Scientist: The target is the HTH-type transcriptional repressor CzrA from Alphaproteobacteria: MATEHQLELAAAMFKALADPLRLRTLVLLAEKERGVSELAEIEAEKIGTVSARLKVLLTARLVKRRREGQNAIYSIADHHVLALVENAIDHACHH

The starting nanobody, numbered sequentially along its chain, is: QVQLQESGGGLVQAGGSLRLSCAASGRTSSNFTMGWFRQAPGKEREFVAAIMLLTGSTYDADSVKGRFAISRDNAKNTVYLQMNSLKPEDTAVYYCAASKSLNIDRFREDADYWGQGTQVTVSS

Backbone model:
């Protein structure tokens, strides 16, 4: 089917988002780009734990990575992913 | 819709301080970014400071870093801009702004809701 591949890609994105800790990391990257050490400090977790979480998000194409010297800098992948995260948080918030 | 009302502007001597307030009403949410922009006559509007209500993260323009501090009172749906060590260059109309965007760069470019503005004049 012409849309089956697109549905599989979308489902994989939602599966990657179905974890509060991955979603929290993604929210921090929605705010601005950050390195692994900064994320580990903010989230009060080991660098290895945060790195593993980022790999899942990267594979799901929810974040992107660039080099800055010897450091990897992560950011939200694009404005579509940003809108997805913003809408999900907006829907979940009560007011 | 969200309505924003600024207060606290006025005339102050160089080196002095002012505190701006922005009260939000209407369909507000804890996931808003709120902040301040300013525009001097004949200049483009520029970002001053923002606070991400969801996380409490704050962001300041380099030109005001160390002198201005943004804060919030979620119980009153109000954000504040404490402006210290004011300079004549800080003279501008200050606008409160709000957005559902979680991204600081998007907020810096534009926001969804705007107040009417309050004049701040710093005399030498």

Colleague: Every structure and binding outcome here is a computed prediction, with no measurement behind it.

Scientist: What does Leu102→Arg in the binder's CDR3 loop do?

Colleague: Predicted affinity decreases sharply. Leu102 rests against the target's helical Glu86 and hydrogen-bonds to it through the backbone. Arginine might seem a natural partner for glutamate, but this binder cannot be placed reliably, which suggests that a long, charged side chain fits poorly here. The starting design remains our reference, the best so far.

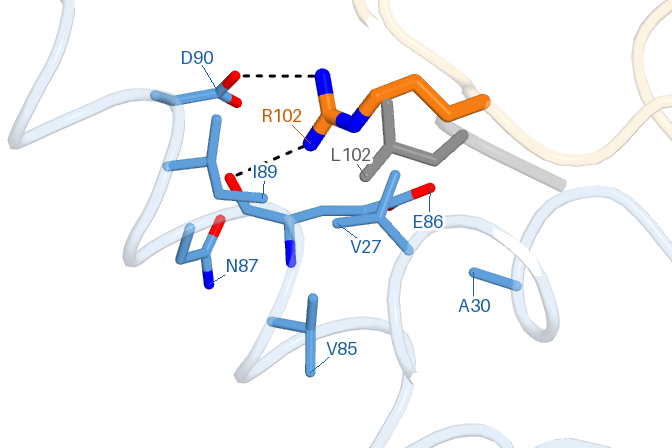
Leu102→Arg near target Val27, Ala30 and Glu86, with the old side chain gray, the new one orange and target residues blue. Dashes in these pictures mark polar contacts in a single prediction; the description keeps to bonds found in a majority of the models.

Scientist: And Leu102→Tyr?

Colleague: That is inferior by the score, so leucine stays. No dependable pose emerges to show what becomes of the contacts with target Glu86. The aromatic ring may simply be too bulky.

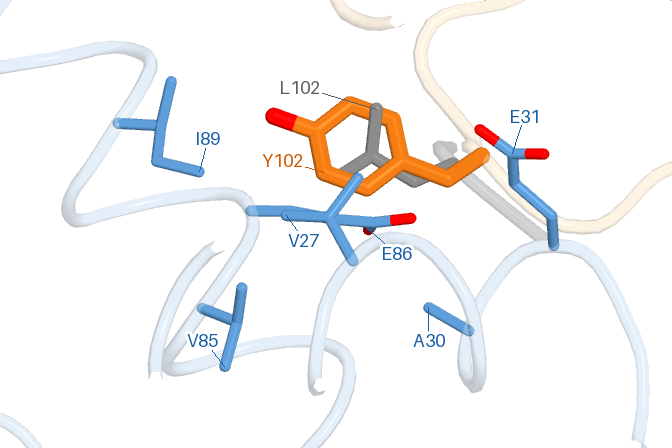
Leu102→Tyr beside target Val27, Ala30, Glu31 and Glu86.

Scientist: How does Ser57→Thr in CDR2 fare?

Colleague: It is computed to be favorable and becomes the reference. Threonine keeps serine's hydrogen bond to target Glu31 while adding a methyl group. Nearby, binder Thr55 now meets target Leu28, and binder Tyr59 meets target Lys32. The branched side chain may help settle the loop against the surface.

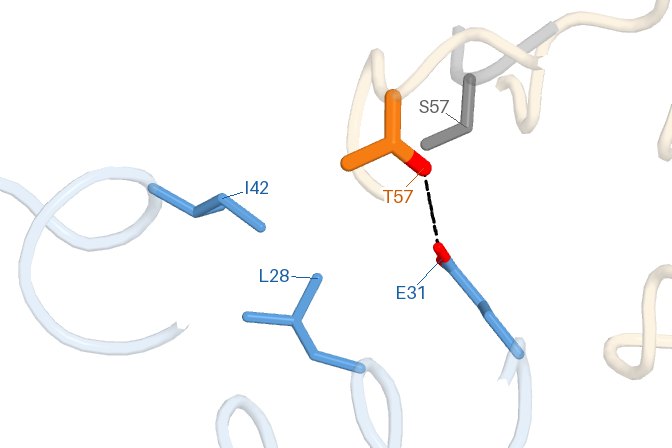
Ser57→Thr with target Leu28, Glu31 and Ile42.

Scientist: With Thr57 in place, what about Leu102→Thr?

Colleague: The design is far inferior by the score and is dropped. Where leucine lies against target Glu86, threonine yields no trustworthy arrangement. Being shorter and polar, it probably cannot replace leucine's hydrocarbon surface.

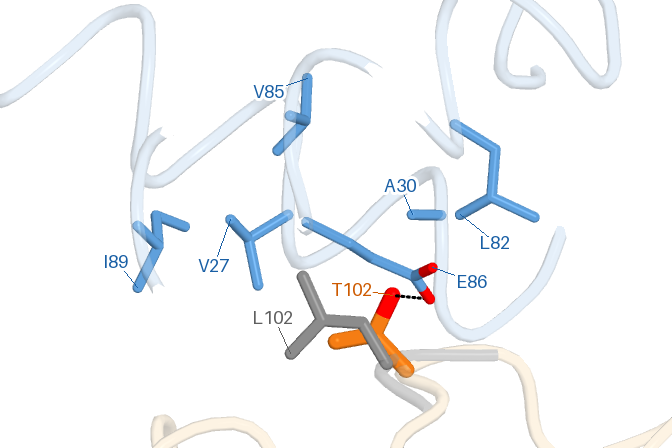
Leu102→Thr near target Ala30, Leu82, Val85 and Glu86.

Scientist: What happens with Tyr59→Leu in CDR2?

Colleague: There is a large decrease in predicted affinity, so Tyr59 is kept. The tyrosine hydrogen-bonds to target Glu31 and Arg34 and lies against Glu31 and Lys32, where a helix gives way to a loop. Leucine has neither the hydroxyl nor the flat ring, which may be why no convincing complex is predicted.

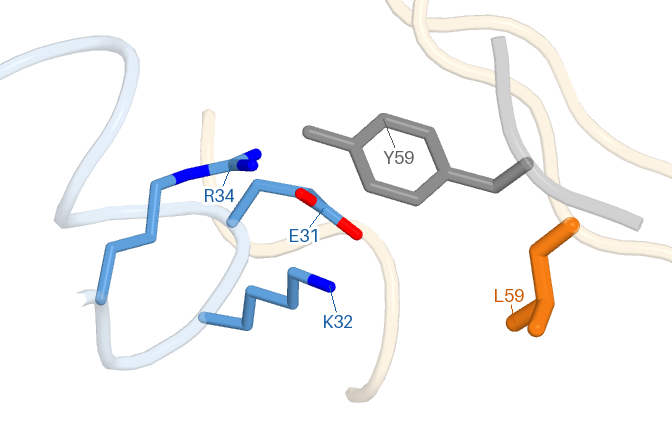
Tyr59→Leu beside target Glu31, Lys32 and Arg34.

Scientist: And Met52→Arg, in the same loop?

Colleague: It is computed to be strongly unfavorable, and the reference stands. Met52 contacts target Glu31, but arginine leaves the binder's placement uncertain despite its complementary charge. Perhaps there is too little room, since binder Thr55, Thr57 and Tyr59 already hydrogen-bond to that glutamate.

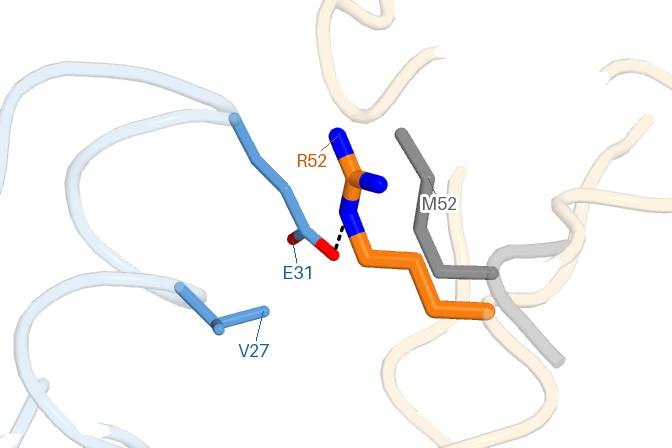
Met52→Arg with target Val27 and Glu31.

Scientist: What about Met52→Ala?

Colleague: Predicted affinity increases, and Ala52 joins Thr57 in the reference. Alanine only grazes target Glu31, but other contacts shift. Binder Ser29 gains a hydrogen bond to target Asp90. Binder Asn31 leaves target Cys93 and meets Glu86, hydrogen-bonding to its backbone, while binder Lys100 loses its contact and salt bridge with Asp90. A small residue at 52 may let the nanobody seat itself more comfortably.

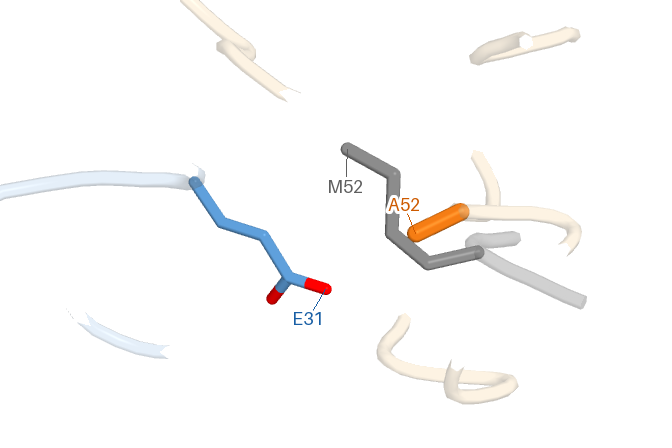
Met52→Ala beside target Glu31.

Scientist: How does Asp105→Glu in CDR3 compare?

Colleague: It is about level by the score, so Asp105 stays. Neither residue makes a lasting contact with the target, and the mutation preserves the negative charge, so the interface probably has little to respond to.

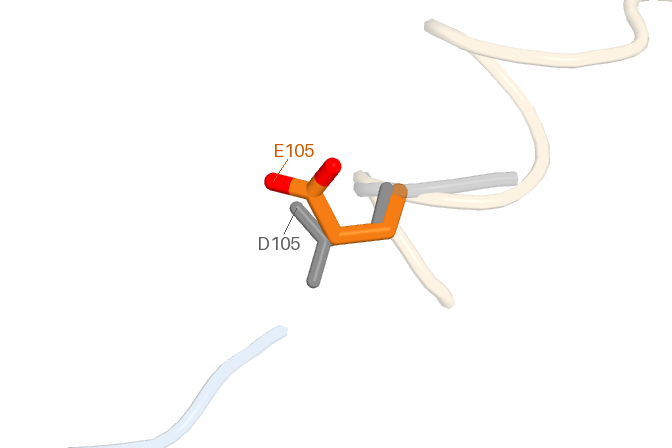
Asp105→Glu, with no target residue close enough to be drawn.

Scientist: What does Asn31→Asp in CDR1 do?

Colleague: Predicted affinity decreases, and the mutation is discarded. Asn31 hydrogen-bonds to target Asp90 and the Glu86 backbone, and touches Glu86 and Ile89. Aspartate retains only the Ile89 contact and brings a negative charge close to Asp90, so repulsion is a likely cause. Binder Ser29 also loses its bond to Asp90. Gains elsewhere, including the restored salt bridge from binder Lys100, apparently do not compensate.

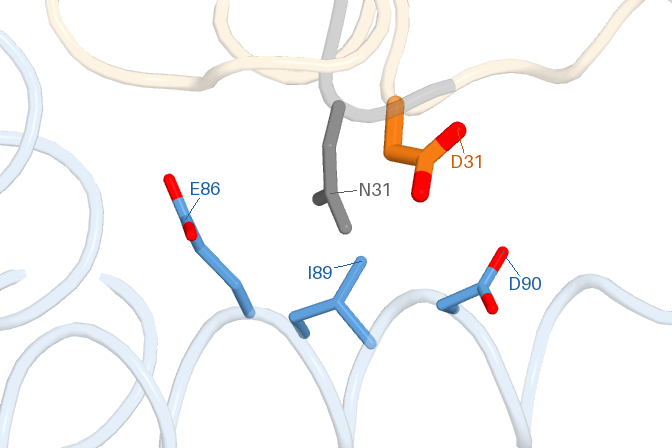
Asn31→Asp near target Glu86, Ile89 and Asp90.

Scientist: And Leu54→Val in CDR2?

Colleague: This design is inferior by the score, leaving the reference as it is. Leu54 sits against target Val27 and Ile89, a hydrophobic patch on the helices. Valine is also nonpolar, but it is a carbon shorter and only skims them, so the problem appears to be reach.

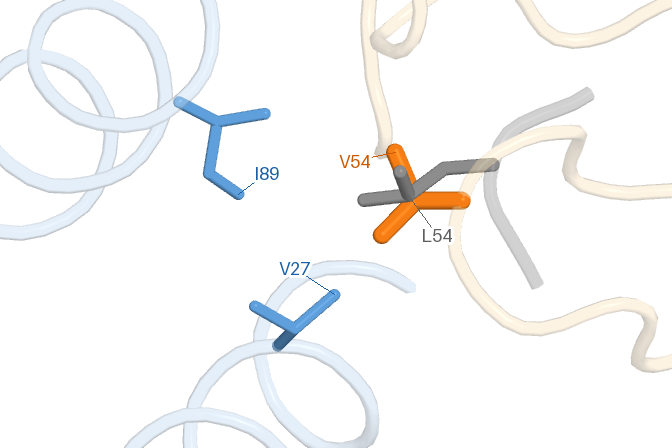
Leu54→Val with target Val27 and Ile89.

Scientist: Now that the reference carries Ala52 and Thr57, how does Leu102→Arg fare?

Colleague: Predicted affinity again decreases steeply, and leucine is retained. In this reference, Leu102 nestles against target Val27, Ala30 and Glu86, keeping its backbone hydrogen bond to Glu86. Arginine gives no reliable pose, consistent with a partly nonpolar site that accommodates charge poorly in either background.

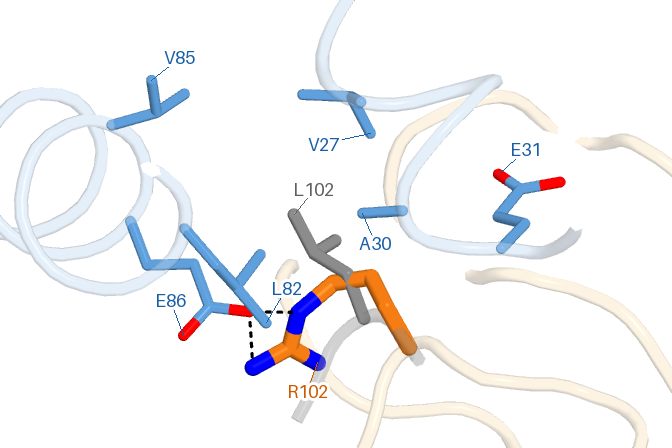
Leu102→Arg among target Val27, Ala30, Glu31 and Glu86.

Scientist: What comes of Leu54→Tyr?

Colleague: It is computed to be roughly neutral and is not carried forward. Tyrosine keeps the contact with target Ile89 and trades Val27 for Cys93. Binder Phe32 gains contact with target Glu86 and Ile89, as does binder Ala52 with Glu31. However, binder Ser29 loses its bond to Asp90, and binder Asn31 lets go of Glu86. These gains and losses plausibly cancel.

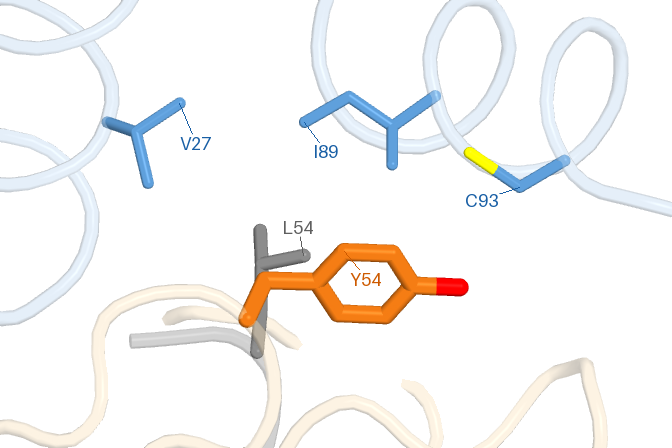
Leu54→Tyr beside target Val27, Ile89 and Cys93.

Scientist: And Leu102→Ile?

Colleague: Predicted affinity is essentially unchanged, so the reference keeps leucine. Isoleucine preserves the backbone hydrogen bond and the contacts with target Ala30 and Glu86, touching Glu31 in place of Val27. Binder Ile104 also meets target Lys32. An aliphatic side chain of the same size seems to serve about equally well.

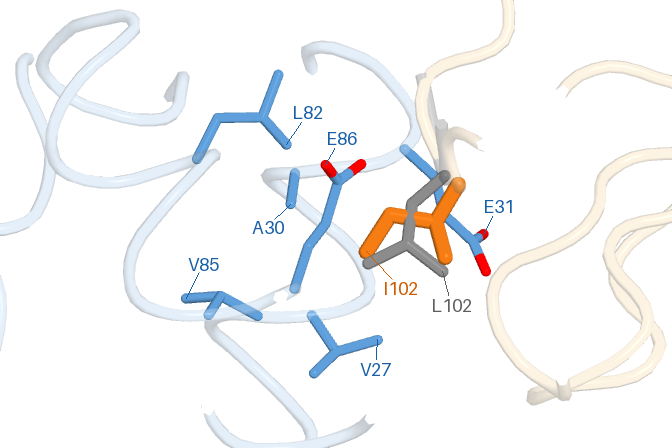
Leu102→Ile near target Val27, Ala30, Glu31 and Glu86.

Scientist: What about Thr28→Gln in CDR1?

Colleague: The two designs are comparable by the score, and Thr28 remains. Threonine just brushes target His94, and glutamine just brushes His95, at the end of the chain. Such peripheral contacts probably contribute little.

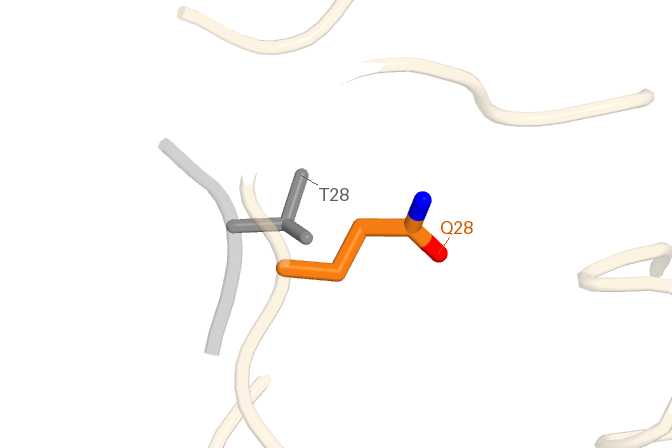
Asn-free close-up of Thr28→Gln, with no target residue near enough to be drawn.

Scientist: How does Asn31→Ile turn out?

Colleague: It is superior by the score and becomes the reference. Ile31 has no persistent target contact, giving up asparagine's interactions with target Glu86, Ile89 and Asp90, and binder Ser29 loses its bond to Asp90 too. In exchange, binder Phe32 settles against Glu86 and Ile89, and binder Ala52 against target Glu31. The benefit may be indirect, but those same gains accompany the neutral Leu54→Tyr, so the contacts do not fully explain it.

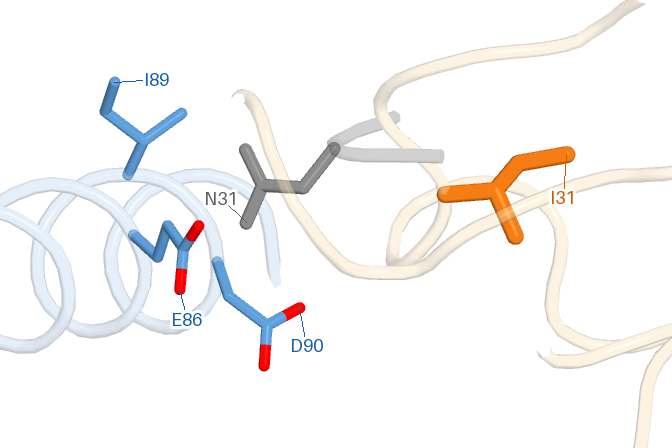
Asn31→Ile with target Glu86, Ile89 and Asp90.

Scientist: On that reference, what does Leu102→Val do?

Colleague: It is computed to be unfavorable and is set aside. Valine retains the contacts with target Ala30 and Glu86 and the backbone hydrogen bond, but loses target Val27. Although binder Leu54 picks up a contact with Val27, the shorter side chain at 102 probably leaves its site underfilled.

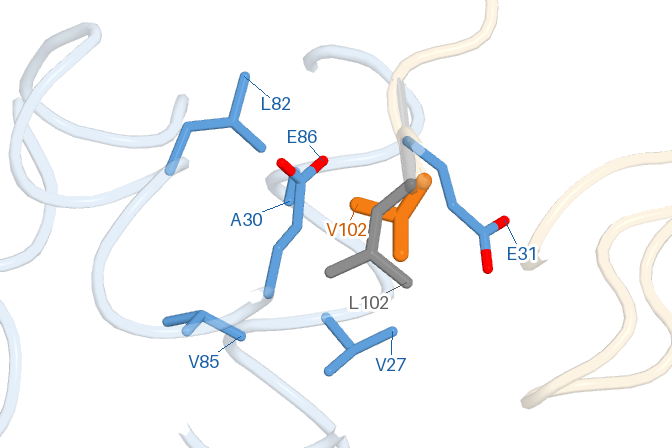
Leu102→Val beside target Val27, Ala30 and Glu86.

Scientist: Which design is best overall?

Colleague: The one combining Asn31→Ile, Met52→Ala and Ser57→Thr. It is far superior to the start by the score, and its interface is predicted with confidence. Its sequence is: QVQLQESGGGLVQAGGSLRLSCAASGRTSSIFTMGWFRQAPGKEREFVAAIALLTGTTYDADSVKGRFAISRDNAKNTVYLQMNSLKPEDTAVYYCAASKSLNIDRFREDADYWGQGTQVTVSS

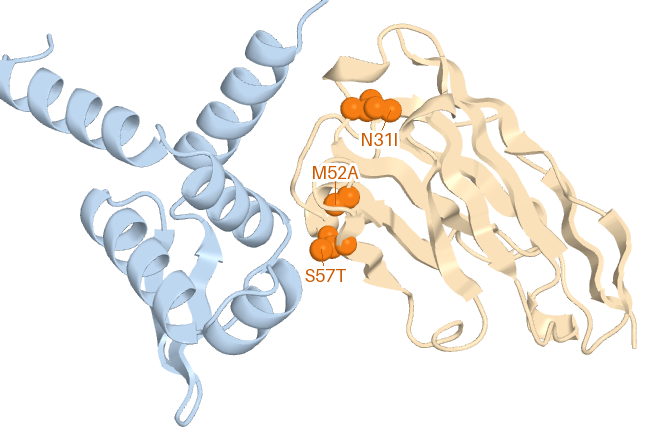
The whole final complex, with the target pale blue, the binder pale orange and the side chains that differ from the start as orange spheres.

Scientist: So what does this target want from a binder?

Colleague: The predictions favor hydrogen bonds to target Glu31 and Glu86, with well-sized nonpolar groups around them. Binder Thr55, Thr57, Tyr59 and the Ile104 backbone bond to Glu31, while binder Ser101 and the Leu102 backbone bond to Glu86. Binder Phe32 covers target Glu86, Ile89 and Asp90, and binder Asn103 and Arg106 lean on target Leu82.

On the binder, the favored residues are leucine or isoleucine at 102, tyrosine over leucine at 59, threonine over serine at 57 and a small alanine at 52. Position 54 does best with enough reach for target Ile89, as leucine and tyrosine have, and isoleucine is preferred at 31 even without steady contact.

The predictions argue against valine at 54, against shorter, polar or aromatic residues at 102, and against a negative charge at 31, near target Asp90. They also disfavor arginine at 52 or 102, however inviting the neighboring glutamates look.